Tuning a minibinder against an HNH endonuclease domain-containing protein

The starting design was an 89-residue minibinder that lay against its target, an HNH endonuclease domain-containing protein, using helices 2 and 4. All structures and outcomes here are computer predictions, and none was measured in an experiment.

Target: MALLKQCSYRGCRKILRDNVKFCDYHQARFELEEKERYKEYQDRRLKDKEKKKQQQFYNSDSWKRVREAVVSDYLGIDIYEYYTTGRIVQGETVHHIIELKDNWSCRLDINNLIYLTERNHRKIHAIYDKSNKDKRIMQDKLFKIINKFQNDFII

Starting design: MEELKRKLRKMIRSAGSGDFDDKLAEFYVDAYLAAKRGMSAEELEELARYVREAKNDPSYSEELKEILESIEDMVLDLAARQKRRERRR

Predicted complex (target, then binder):
């Protein structure tokens, strides 16, 4: 017995013979869409794994030790604010200038760390998110600010 | 100086273990503080050479080599800062 059915893809009117769900065109499209969906699942799984790794790092005693050294070295102030506005404000968070996702090996490198207010931390992340070019320009600026601070406050 | 070299080797031996990050953090902080407490530019340059020689061991993982490269760069930067301080007098 031969059964006829319509291609199951939305809007397709092609009539098919036995045991196939899609016409040749929509079968290829379905397979491509399945590959894309699997890739999206894999990408989400990797992002979740990376977030967990960073969370564990930020809770670690090794991070707390390095963070305390950095806060003390910057005298507890946001030096980005100091060099951009002249104001002396207490910092709140230590920022990785080169982000953990981009270079895990530098996670404890004191020279990659700057102490900031949360407001400036959010501003800098917003700039990083604009483009890779803007990110690199801001990173270079932050490294220059660190160098200037070390020169100005040599004890 | 010999204490910092010993700590570096202790950190390297802990690669792959659960206390590696603790040893790494200890070394970073102690080297940074030693430079601030007056370790000479010559001593810091010697430490950087020691790190560079350790970095060249082909048996080390790529991650360990990257960390040692980062450490070498930090120590060289500290040496340069100390050299400027020594010249101001």
């Amino acid at each position: 017995m031969a059964l006829l059915k319509q291609c199951s893809y939305r809007g397709c009117r092609k009539i098919l013979r036995d045991n196939v769900k899609f016409c040749d065109y929509h079968q290829a499209r379905f397979e491509l869409e399945e590959k894309e969906r699997y890739k999206e699942y894999q990408d989400r799984r990797l992002k979740d794994k990376e977030k967990k790794k960073q969370q564990q790092f930020y809770n670690s005693d090794s991070w707390k030790r390095v963070r305390e050294a950095v806060v003390s070295d910057y005298l507890g102030i946001d030096i980005y604010e100091y060099y951009t506005t002249g104001r002396i404000v207490q910092g709140e968070t230590v920022h990785h200038i080169i982000e953990l996702k981009d270079n895990w090996s530098c996670r404890l490198d004191i020279n990659n760390l700057i102490y900031l207010t949360e407001r400036n931390h959010r501003k800098i992340h917003a700039i990083y998110d604009k483009s890779n070019k803007d990110k690199r320009i801001m990173q270079d600026k932050l490294f220059k600010i660190i160098n200037k601070f070390q020169n100005d406050f040599i004890i | 100086m010999e204490e910092l070299k010993r700590k570096l080797r202790k950190m390297i031996r802990s690669a792959g273990s659960g206390d590696f990050d603790d040893k790494l953090a200890e070394f970073y902080v102690d080297a940074y503080l030693a430079a601030k407490r007056g370790m000479s530019a010559e001593e810091l340059e010697e430490l950087a050479r020691y790190v560079r020689e350790a970095k060249n061991d082909p048996s080390y993982s790529e991650e360990l080599k990257e960390i040692l490269e980062s450490i070498e760069d930090m120590v060289l930067d500290l040496a340069a800062r100390q050299k400027r301080r020594e010249r101001r007098r």

Binder helix 2 ran along the target helix bearing S62, R65, V66, A69 and D73, and also met the target loop from S105 to N111. Helix 4 followed that loop and continued to target Q150, N151 and I154. Salt bridges joined binder D21 and E63 to target R107, and binder K36 to target D73.

1. The first candidate was D22→A/A25→L/Y28→F/K36→R, all in helix 2. D22 had grazed target S62, A25 had rested against it, Y28 had lain on target L108 and D109, and K36 had paired with target D73. Predicted binding was greatly reduced, and the changes were dropped. The complex could not be modelled reliably. Leucine may have been too large for the space beside target S62, but no single change could be blamed.

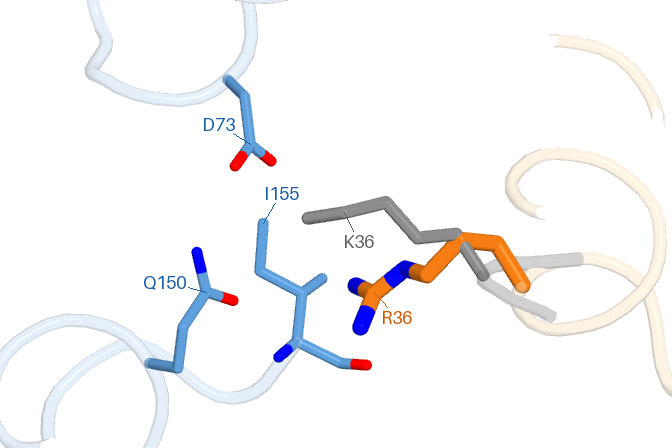
K36→R with the variant overlaid on the earlier pose, showing the old side chain in gray, the new one in orange and target D73, Q150 and I155 in blue. The close-ups each come from a single predicted structure, whose polar contacts are dashed; the discussion ignores those that don't recur across predictions.

2. E26→F replaced a helix 2 glutamate that only brushed target R65. Predicted binding was essentially unchanged, so E26 stayed. The phenylalanine did settle against R65, as aromatic rings often do with arginine, but that contact may only have made up for losing a favorable charge nearby.

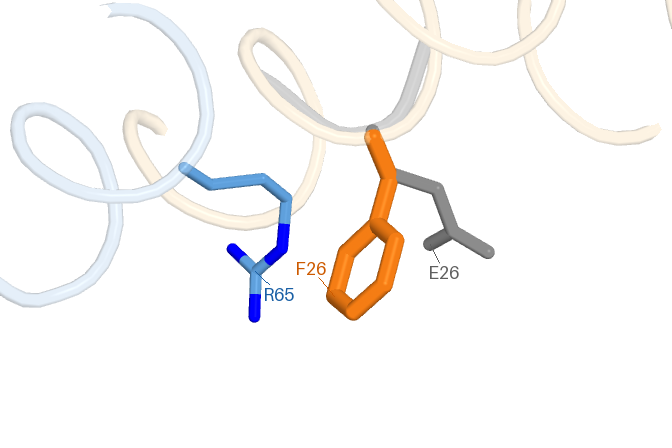
E26→F beside target R65.

3. E63→Q removed the charge from the helix 4 glutamate that formed a salt bridge with target R107. This candidate ranked worse and was set aside. Its placement on the target was uncertain, leaving no contacts to show whether the missing charge or something about glutamine itself was responsible.

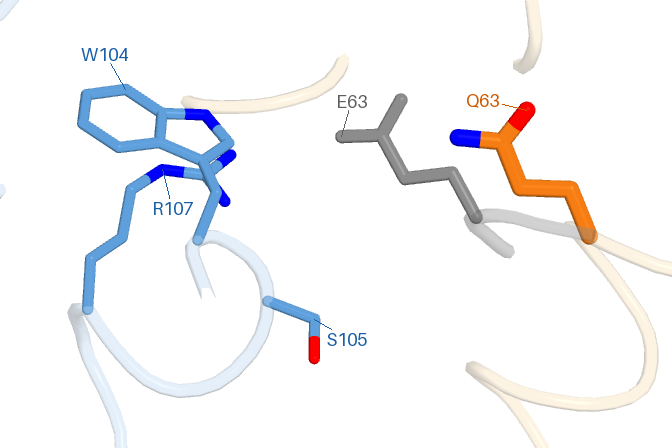
E63→Q near target W104, S105 and R107.

4. E63→G took away the same side chain altogether, along with its link to target R107. It ranked about level with the starting design and was not adopted. Glycine made only faint contact with target S105. The salt bridge therefore appeared dispensable, and the contacts did not explain why glutamine had fared worse.

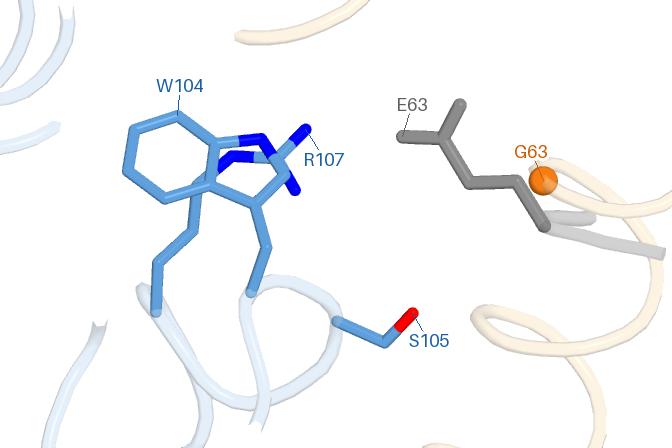
E63→G near target W104, S105 and R107.

5. V29→N altered a helix 2 valine nestled against target R65, V66 and A69. The candidate was predicted to bind more weakly, and valine was retained. No dependable pose emerged. Most likely a polar amide was a poor match for the nonpolar surface of target V66 and A69, where it would shed water without finding hydrogen-bond partners.

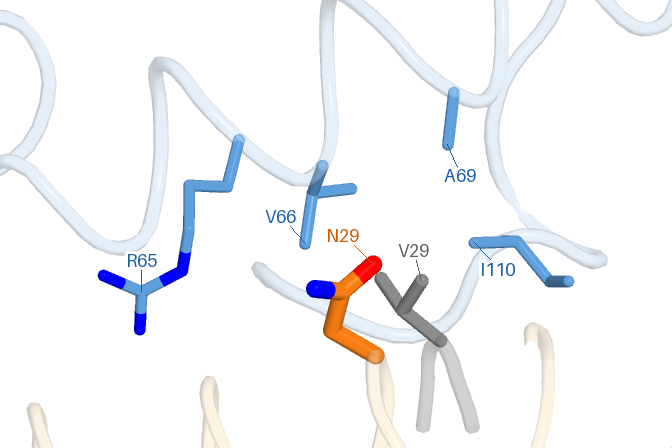
V29→N with target R65, V66, A69 and I110.

6. Next came S70→V/K83→R in helix 4. S70 had hydrogen-bonded to target D109, while K83 had no lasting contact with the target. The pair was computed to be favorable and gave the best design so far. V70 fitted against target S105, C106 and D109, and binder D77 gained a hydrogen bond to target N111. R83 stayed clear of the interface. The valine's broader fit against the loop was the likelier cause, though it was not tested alone.

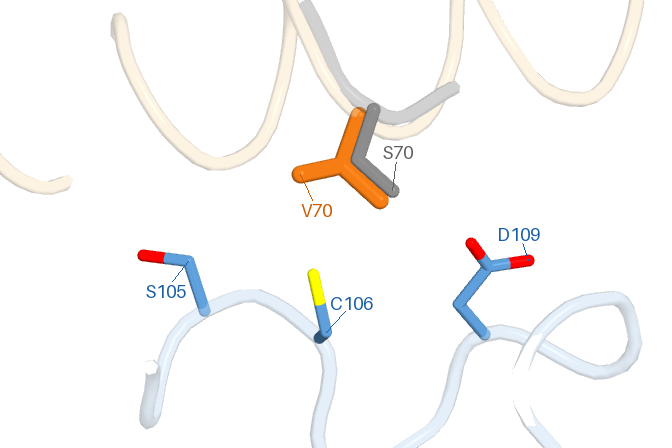
S70→V with target S105, C106 and D109.

7. M74→F changed a helix 4 methionine that just skimmed target D109 and N111. Predicted binding was greatly improved, and the change was carried forward. F74 sat firmly against target N111. A flat, rigid ring probably covered this part of the loop better than flexible methionine, showing that a polar target residue can still offer a good packing surface.

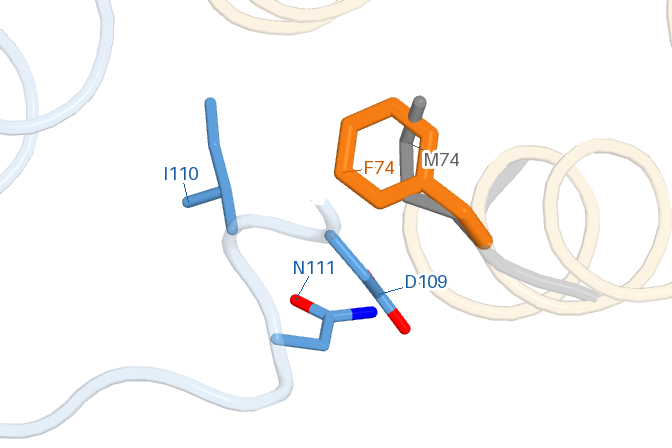
M74→F with target D109, I110 and N111.

8. R81→W, farther along helix 4, replaced an arginine that by then hydrogen-bonded to target N111 and leaned on target Q150. The candidate ranked better and became the best design so far. W81 spread across target N111, I146, N147 and Q150 and hydrogen-bonded to N147. Elsewhere, binder K36 gained a hydrogen bond to target Q150, and binder D77 lost its bond to target N111. Tryptophan plausibly suited this mixed surface because it combines a broad nonpolar face with a hydrogen-bond donor.

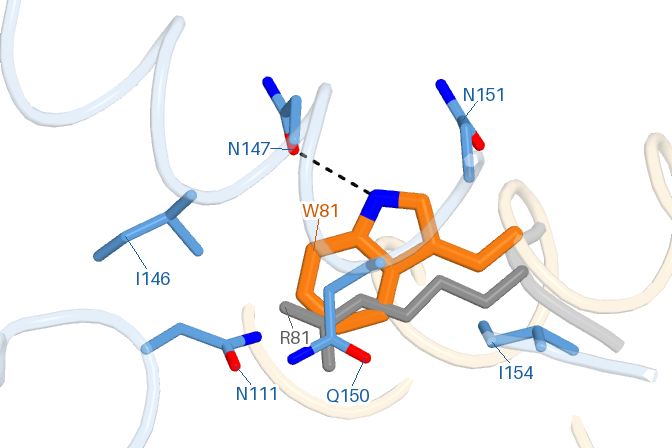
R81→W with target N111, I146, N147, Q150, N151 and I154.

9. Y28→K exchanged the helix 2 tyrosine that now covered target L108, D109 and I110. It was predicted to bind far more weakly and was discarded. The model found no convincing arrangement of the complex. Although target D109 offered an opposite charge, a thin, charged lysine presumably could not replace a ring lying across leucine and isoleucine.

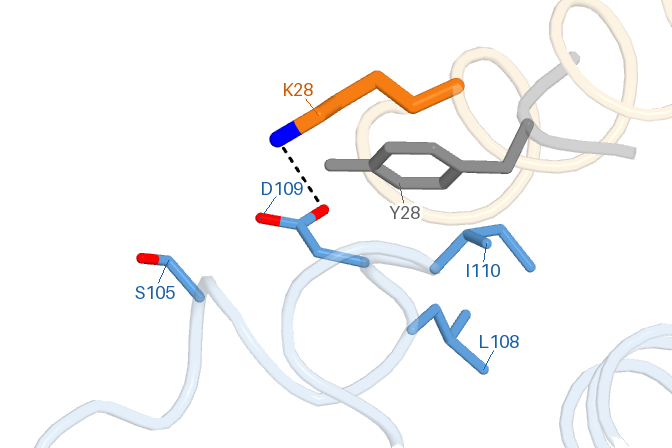
Y28→K with target S105, L108, D109 and I110.

10. Y28→F/K36→E/F74→M/R85→Q involved both helices. Y28 had covered target L108 through I110, K36 had bonded to target D73 and Q150, F74 had rested on target N111, and R85 on target I154. The combination was computed to be strongly unfavorable and was not kept. It gave no trustworthy pose. Returning to methionine undid the change from candidate 7, and E36 would have faced the like charge of target D73. Both were plausible causes, but their effects could not be separated.

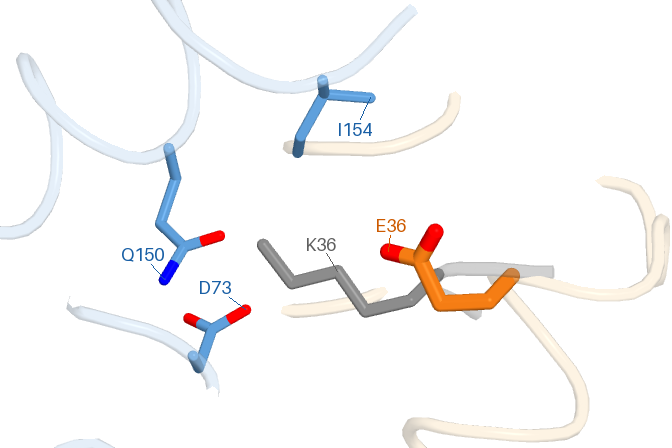
K36→E with the variant overlaid on the earlier pose, near target D73, Q150 and I154.

11. In D30→S/Y32→N/D77→T/R87→A, the main interface residue was Y32 in helix 2, which had hydrogen-bonded to target D73 and Q150 and pressed against D73 and I110. D77 in helix 4 had grazed target N111, while D30 and R87 had no regular target partners. Predicted binding was improved, and all four changes joined the best design so far. N32 kept the bond to target D73 and the contact with I110, T77 settled on target N111, and S30 and A87 remained off the interface. Binder K36 now lay against target D73 but lost its bond to Q150, and binder V29 lost touch with target A69. A smaller residue at 32 or a neutral one at 77 may have eased the fit, but the gain belonged to the set.

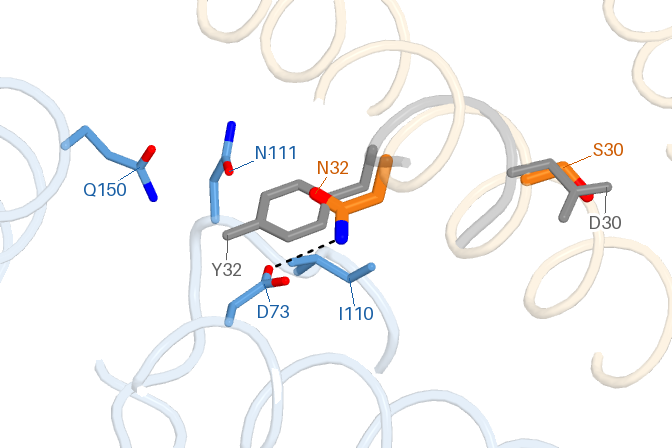
Y32→N and D30→S with target D73, I110, N111 and Q150.

12. N32→F/K36→H/E66→I/I67→R changed two areas. N32 had bonded to target D73 and touched I110, and K36 had formed the salt bridge with D73. In helix 4, E66 had hydrogen-bonded to target S105 and I67 had rested against it. This candidate ranked far worse and was dropped. Its binding position was left unresolved. Phenylalanine cannot make asparagine's hydrogen bond and histidine is mostly neutral, so target D73 may have lost its partners, though the helix 4 changes could also have contributed.

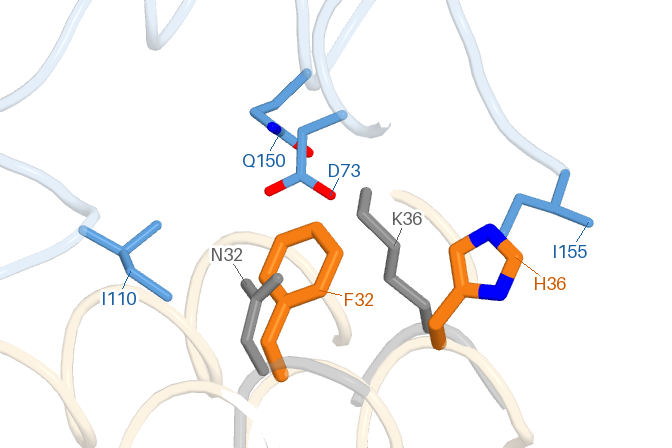
N32→F and K36→H with the variant overlaid on the earlier pose, near target D73, I110, Q150 and I155.

13. F20→V/D22→E/L24→I/Y28→F all fell in helix 2. F20 had brushed target R107, D22 had skimmed target D61, S62 and R65, L24 had sat on target L108, and Y28 on target L108 through I110. The set was computed to be roughly neutral and was not carried forward. I24 and F28 kept their predecessors' contacts, E22 stayed marginal, and V20 had no consistent target contact. Binder R85 picked up target I155, while binder I67 and T77 lost their contacts with the target loop. The tyrosine hydroxyl thus seemed unnecessary, making Y28→F an unlikely main cause of the outcomes for candidates 1 and 10.

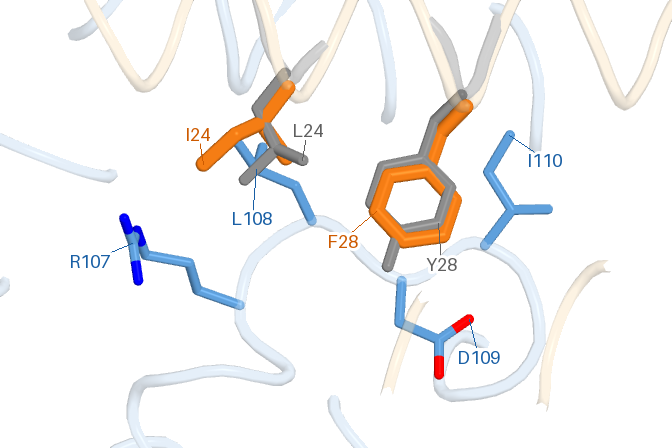
Y28→F and L24→I with target R107, L108, D109 and I110.

14. I67→H replaced the helix 4 isoleucine resting on target S105. Predicted binding stayed about the same, and isoleucine remained. H67 kept that contact and added a hydrogen bond to the S105 backbone. Such a bond may do little more than replace one with water.

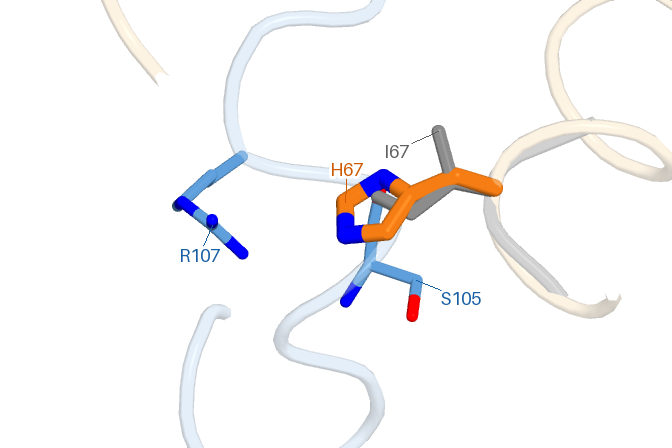
I67→H with target S105 and R107.

15. F20→M/I67→N revisited the helix 2 residue grazing target R107 and the helix 4 residue against target S105. The candidate ranked about even with the best design so far and was not taken up. M20 still only brushed target R107, while N67 touched target S105 and hydrogen-bonded to R107. Binder D21 and D22 gained hydrogen bonds to target S62, but binder E66 lost its bond to target S105. These polar gains and losses apparently offset each other.

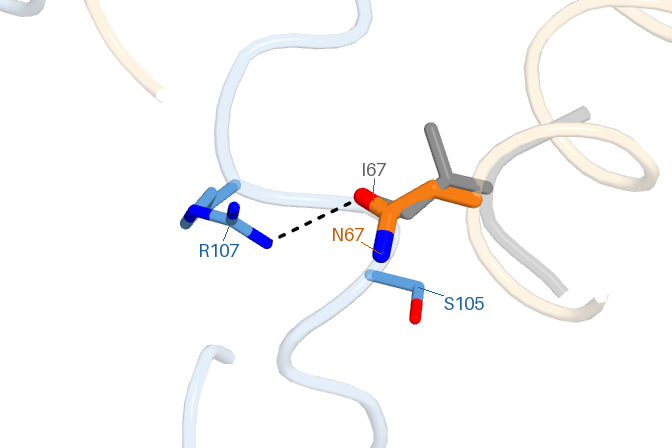
I67→N with target S105 and R107.

The best design overall was candidate 11, which carried D30→S/Y32→N/S70→V/M74→F/D77→T/R81→W/K83→R/R87→A. It ranked far better than the start, and its interface was modelled with confidence.

Final design: MEELKRKLRKMIRSAGSGDFDDKLAEFYVSANLAAKRGMSAEELEELARYVREAKNDPSYSEELKEILEVIEDFVLTLAAWQRRREARR

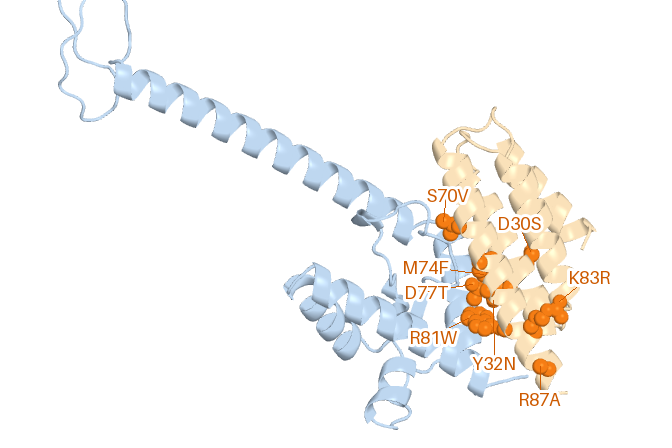
The whole final complex, with the target in pale blue, the binder in pale orange and side chains that differ from the start as orange spheres.

For this target, the predictions favored close packing along the S105 to N111 loop and the neighboring helices. The clearest support was for aromatic rings at binder 74, against target N111, and at binder 81, where tryptophan also reached target I146, N147 and Q150. They likewise favored a ring at binder 28 over target L108 through I110, and a nonpolar residue such as valine at binder 29 against target V66. V70 and T77 fitted the loop too, though each arrived with other changes.

Among polar contacts, the favored design served target D73 with a hydrogen-bond donor at binder 32 and lysine at 36. It also retained binder D21 against target R107, and arginines at binder 84, 85 and 88 around target N151, although none of these was tested singly. The predictions argued against lysine at binder 28, asparagine at 29, glutamine at 63 and, less directly, an acidic residue facing target D73. Added contacts from binder 26 or 67 brought no predicted gain.